Substitutions in a minibinder against an Azospirillum rhodanese domain-containing protein

The target is a rhodanese domain-containing protein from Azospirillum.

Target sequence: MSDYRSPTPDGIAGGETVDTPAVQSLLSQGRVIPIFVQRLERSTLPGAPWLQSKPYRQIPGSVWLPNVGMGAPDDATLAWFEAQLQRLTAGDRTRDLLFYCLSDCWLSWNAAKRALLLGYARVHWYPTGIDGWMEAGLPTEEAHPPPPPPPGPARNPSAP

Starting binder sequence: GSSSEDDEEEERVWRELKRELKAEFDGDNDELLDEAYRAFRRDGQDLRDEEDREYFIRMFISAREELMRARRR

All structures and binding effects here are model predictions, and experiments might show something different.

Round 1 puts tyrosine in place of the binder's loop residue Gln45 and, in helix 3, methionine in place of Tyr55 and Ile61 and glutamate in place of Met68. Versus the starting baseline, predicted binding is far worse. Originally Gln45 touches target Lys54, while Tyr55 hydrogen-bonds to target Gln52 and lies along Ser53 to Pro55. The other two make no stable contact. The variant cannot be placed reliably, leaving the cause open.

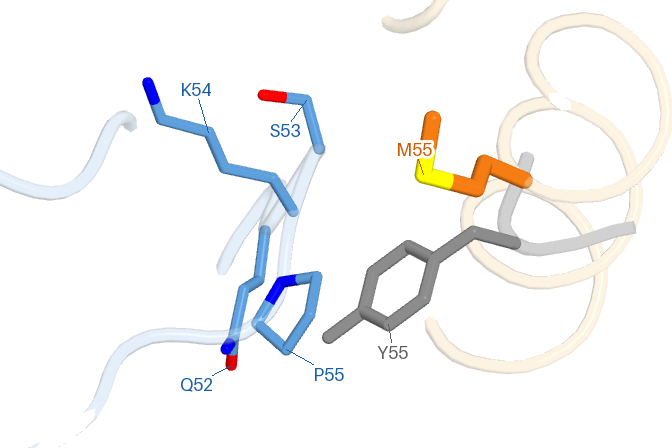
Methionine in place of Tyr55 beside target Gln52 to Pro55, with the old side chain gray, the new one orange and target residues blue. Here and below, any dashes link polar atoms that lie close in one sampled model; the description keeps to bonds found in a majority of the models.

Round 2 has phenylalanine in place of binder Arg42 and Tyr55, serine in place of Asp43 and valine in place of Ala63. The predicted outcome is a looser binder. In helix 2, Ser43 keeps the hydrogen bond to target Ser53, but Phe42 gives up the salt bridge to target Glu41. Binder Phe55, lacking a hydroxyl, loses the hydrogen bond to target Gln52. Either loss could contribute.

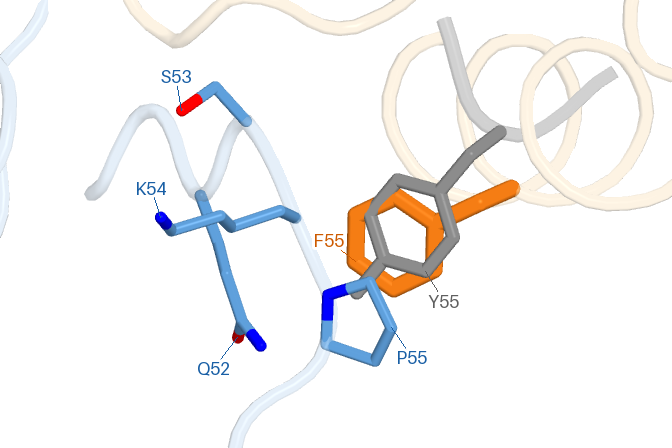
Phenylalanine in place of Tyr55, beside target Gln52 to Pro55.

Once round 3 puts leucine in place of binder Glu35, proline in place of Phe40, glutamate in place of Asp43 and lysine in place of Glu66, the expected grip is far looser. No dependable complex emerges. Leucine cannot reproduce the hydrogen bonds from Glu35 to target Ser43 and Thr44, and proline may distort helix 2.

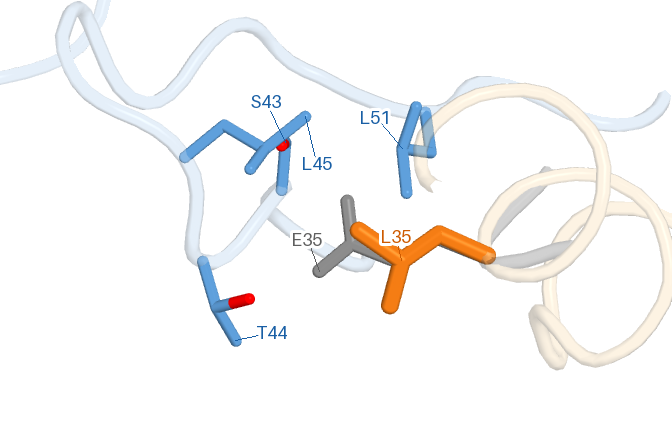
Leucine in place of Glu35, overlaid on the earlier pose, with target Ser43, Thr44, Leu45 and Leu51.

Round 4 places asparagine at binder Phe40 and Tyr55, threonine at Met59 and leucine at Ala63. The model estimates greatly diminished binding and finds no convincing arrangement. In the baseline, Met59 rests against target Leu51 to Ser53, and Ala63 against target Pro49. Reshaping so much of helix 3 at once may spoil its fit along this loop.

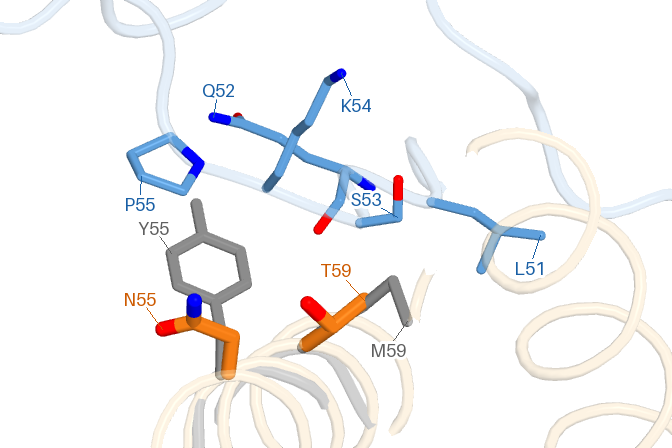
Threonine in place of Met59 and asparagine in place of Tyr55, overlaid on the earlier pose, with target Leu51 to Pro55.

Round 5 has valine in place of binder Ala39, glycine in place of Arg42, leucine in place of Gln45 and tyrosine in place of Glu66. Versus the baseline, it is predicted to bind better, and all four substitutions carry forward. Keeping the earlier contacts at their positions, Val39 also reaches target Leu51, Leu45 reaches target Ser53, and Tyr66 reaches target Pro148, so that it meets both this proline and Pro49. Gly42 loses the salt bridge to target Glu41. Added nonpolar surface suits leucine and proline and plausibly outweighs that loss, although no substitution is tested alone.

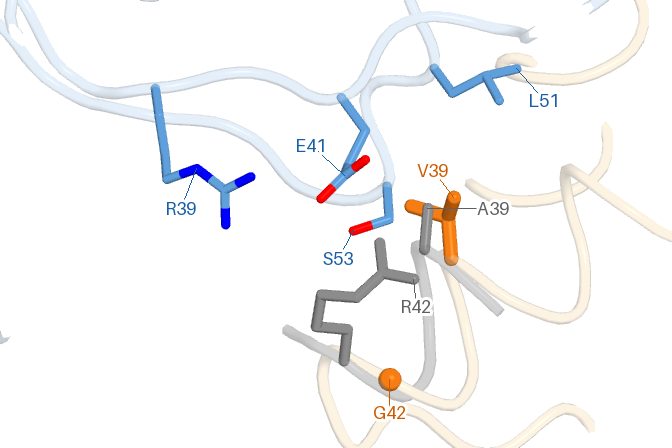
Valine in place of Ala39 and glycine in place of Arg42, with target Arg39, Glu41, Leu51 and Ser53.

For round 6, with histidine in place of Arg64 and alanine in place of Arg71 in binder helix 3, the computed outcome is a tighter binder, which becomes the baseline. Neither position holds a lasting contact with the target before or after, so the contacts do not explain the gain.

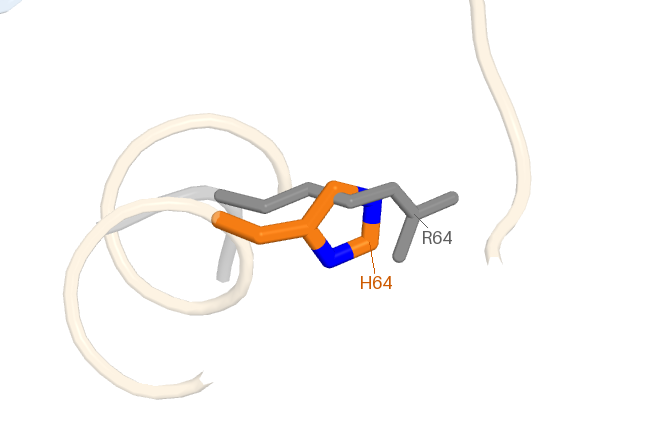
Histidine in place of Arg64, with no target residue near enough to draw.

Once round 7 puts glutamine in place of binder Glu31 and phenylalanine in place of Met59, the binder is expected to hold the target more loosely. Gln31, in helix 2, stays against target Leu45 and adds a hydrogen bond to Thr44. Phe59 retains target Leu51 and Gln52 but loses Ser53. A rigid ring may follow this loop less well than flexible methionine.

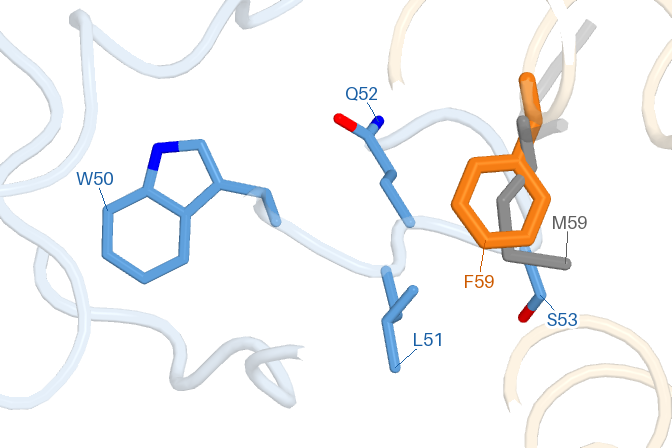
Phenylalanine in place of Met59, with target Trp50 to Ser53.

In round 8, the model estimates that leucine in place of binder Phe40 and methionine in place of Ala63 sharply reduce binding. In the baseline, Phe40 only grazes target Ser53, and Ala63 sits against target Pro49. The variant's placement is uncertain, but methionine may crowd the proline, or Phe40 may help support the binder's fold.

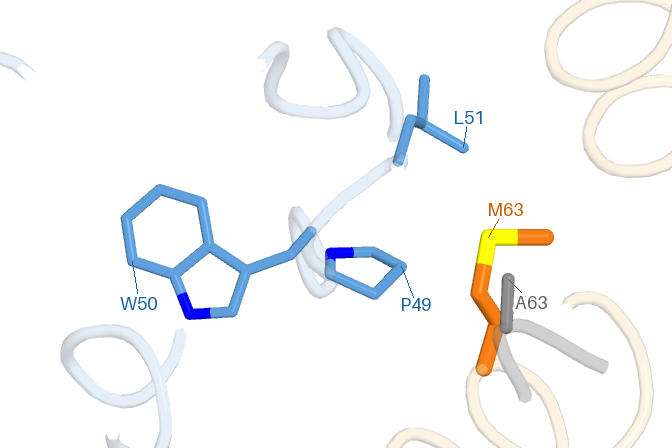
Methionine in place of Ala63, with target Pro49, Trp50 and Leu51.

Round 9 has aspartate in place of binder Glu35, tyrosine in place of Val39, serine in place of Tyr55 and histidine in place of Met59. Against the baseline, modelled binding is far worse, and no reliable complex forms. Glu35, Val39 and Met59 all touch target Leu51 beforehand, so changing their size and polarity together may disrupt the packing around it.

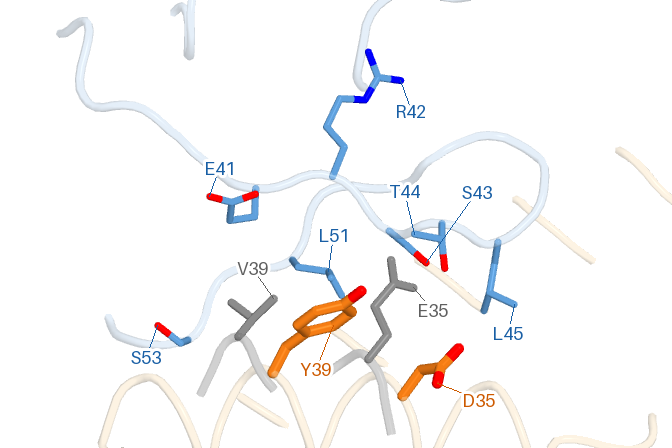
Aspartate in place of Glu35 and tyrosine in place of Val39, with target Glu41 to Leu45, Leu51 and Ser53.

For round 10, with arginine in place of binder Tyr55 and valine in place of Ala63, the prediction is a much looser binder. Of the target stretch from Gln52 to Pro55, Arg55 retains only Pro55, while Val63 adds target Leu51. Elsewhere, binder Arg58 loses a salt bridge to target Glu142, and binder Tyr66 and Leu67 part from target Pro148 and Gly47, respectively. These scattered losses suggest that helix 3 shifts.

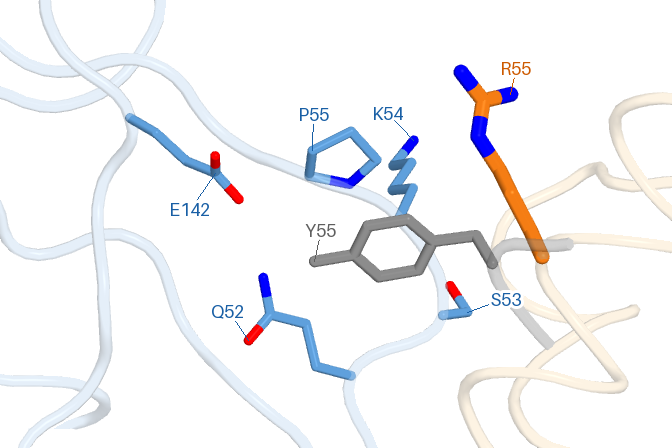
Arginine in place of Tyr55, with target Gln52 to Pro55 and Glu142.

Once round 11 puts glutamate in place of binder Asp43 and isoleucine in place of Ala63, the expected grip weakens. The longer Glu43 forms a salt bridge with target Arg39 but also nears the like charge of target Glu41, while Ile63 still meets target Pro49. Binder Phe40 gains packing, yet binder Tyr55 and Arg58 lose their polar links to the target. Repulsion or added bulk may offset the new contacts.

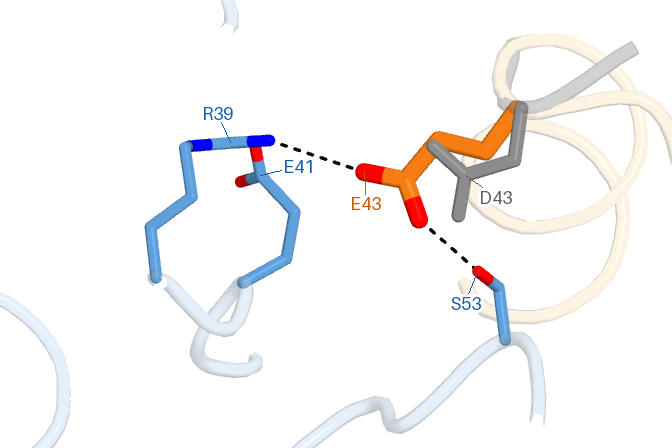
Glutamate in place of Asp43, with target Arg39, Glu41 and Ser53.

In round 12, the model estimates that isoleucine in place of binder Leu32 and serine in place of Leu67 greatly weaken binding. Ile32, in helix 2, still touches target Leu45. Ser67 keeps target Pro49 but trades packing against Gly47 for a hydrogen bond to the Pro46 backbone. Binder Glu31 and Tyr55 also lose contacts. The small polar side chain may be a poor replacement for leucine's nonpolar surface.

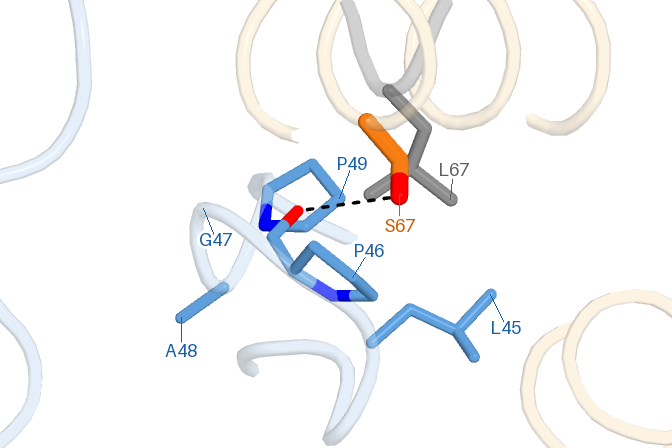
Serine in place of Leu67, with target Leu45 to Pro49.

Round 13 has aspartate in place of binder Glu35 and isoleucine in place of Val39. Relative to the baseline, it is predicted to bind worse. Asp35 preserves the hydrogen bonds to target Ser43 and Thr44, and Ile39 still meets target Glu41 and Leu51. One side chain is shorter and the other larger, but the unchanged contacts offer no explanation.

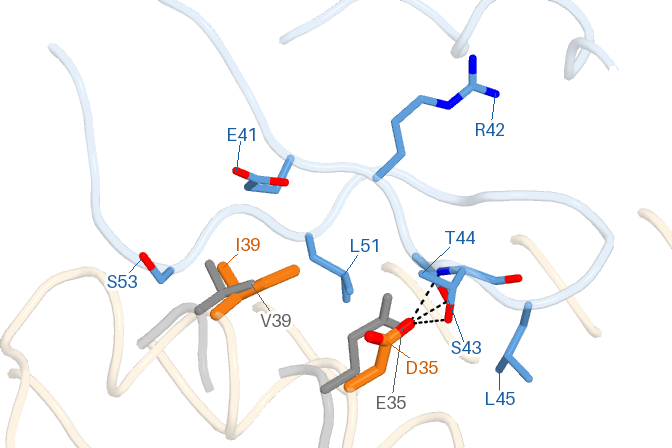
Aspartate in place of Glu35 and isoleucine in place of Val39, with target Glu41 to Leu45, Leu51 and Ser53.

Round 14 has aspartate in place of binder Glu35, leucine in place of Ala36 and phenylalanine in place of Tyr55 and Tyr66. The computed outcome is a far looser binder. Asp35 loses its hydrogen bonds to target Thr44, and Phe55 the one to target Gln52, although both rings keep their packing. Leu36 now rests on target Leu51, while binder Met59 separates from target Leu51 and Ser53, perhaps displaced by the added bulk.

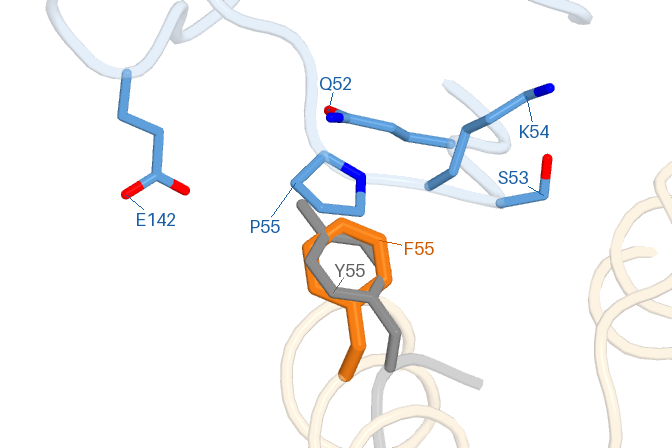
Phenylalanine in place of Tyr55, with target Gln52 to Pro55 and Glu142.

Once round 15 puts histidine in place of binder Leu32 and serine in place of Glu35, the predicted hold is far weaker, with no trustworthy bound arrangement. Histidine is probably a poorer partner for nonpolar target Leu45, and serine may be too short to span target Ser43 and Thr44.

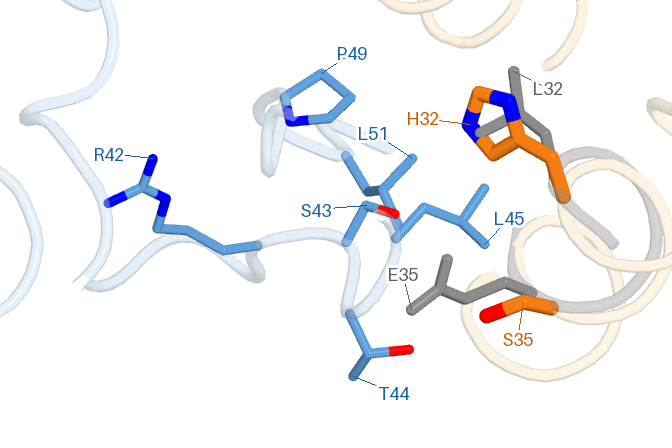
Serine in place of Glu35 and histidine in place of Leu32, overlaid on the earlier pose, with target Arg42 to Leu45, Pro49 and Leu51.

In round 16, the model estimates that glutamine in place of binder Glu35 and asparagine in place of Tyr55 boost binding, and both are kept. Gln35 retains the hydrogen bonds to target Ser43 and Thr44 but sheds its packing, and Asn55 touches only target Lys54. Glutamine offers glutamate's reach without its charge, which may make it easier to bury. The reduced contacts do not themselves explain the gain, and neither substitution can be credited alone.

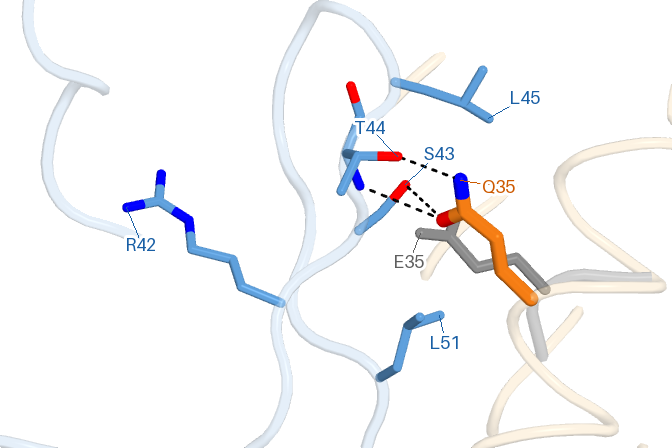
Glutamine in place of Glu35, with target Arg42 to Leu45 and Leu51.

The round 16 design, combining the substitutions of rounds 5, 6 and 16, is the best overall. Its interface is confidently modelled, and it is predicted to bind far better than the start.

Final binder sequence: GSSSEDDEEEERVWRELKRELKAEFDGDNDELLDQAYRVFRGDGLDLRDEEDRENFIRMFISAHEYLMRAARR

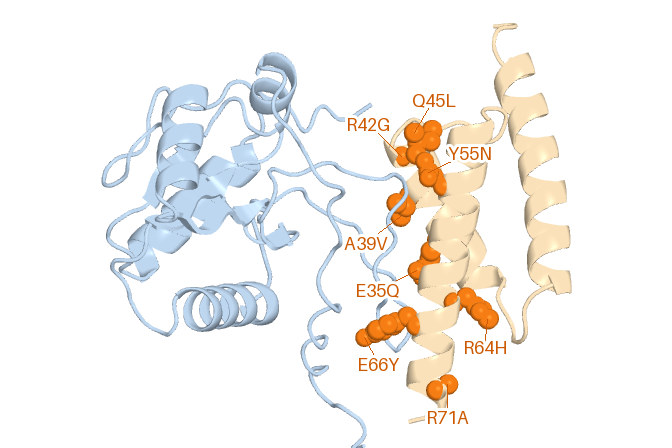
The final complex, with the target pale blue, the binder pale orange and side chains that differ from the start as orange spheres.

The predictions favor a binder that lines the target loop from Glu41 to Pro55 with nonpolar packing and a few hydrogen bonds. On binder helix 2, they favor a long polar side chain such as Gln35 for target Ser43 and Thr44, Asp43 for target Ser53, Leu32 for target Leu45 and compact Val39 for target Leu51. Further along, binder Leu45 and flexible Met59 cover target Leu51 to Lys54, while small Ala63, aromatic Tyr66 and nonpolar Leu67 gather around target Pro49. Binder position 55 need not be aromatic, at least alongside Gln35, and the salt bridge from binder Arg42 appears dispensable.

The predictions disfavor variants that shorten binder position 35 or make it nonpolar, enlarge Ala63, or replace Leu32, Phe40, Met59 or Leu67. Each of these changes comes with others, so the preferences describe combinations and remain inferences for any single position.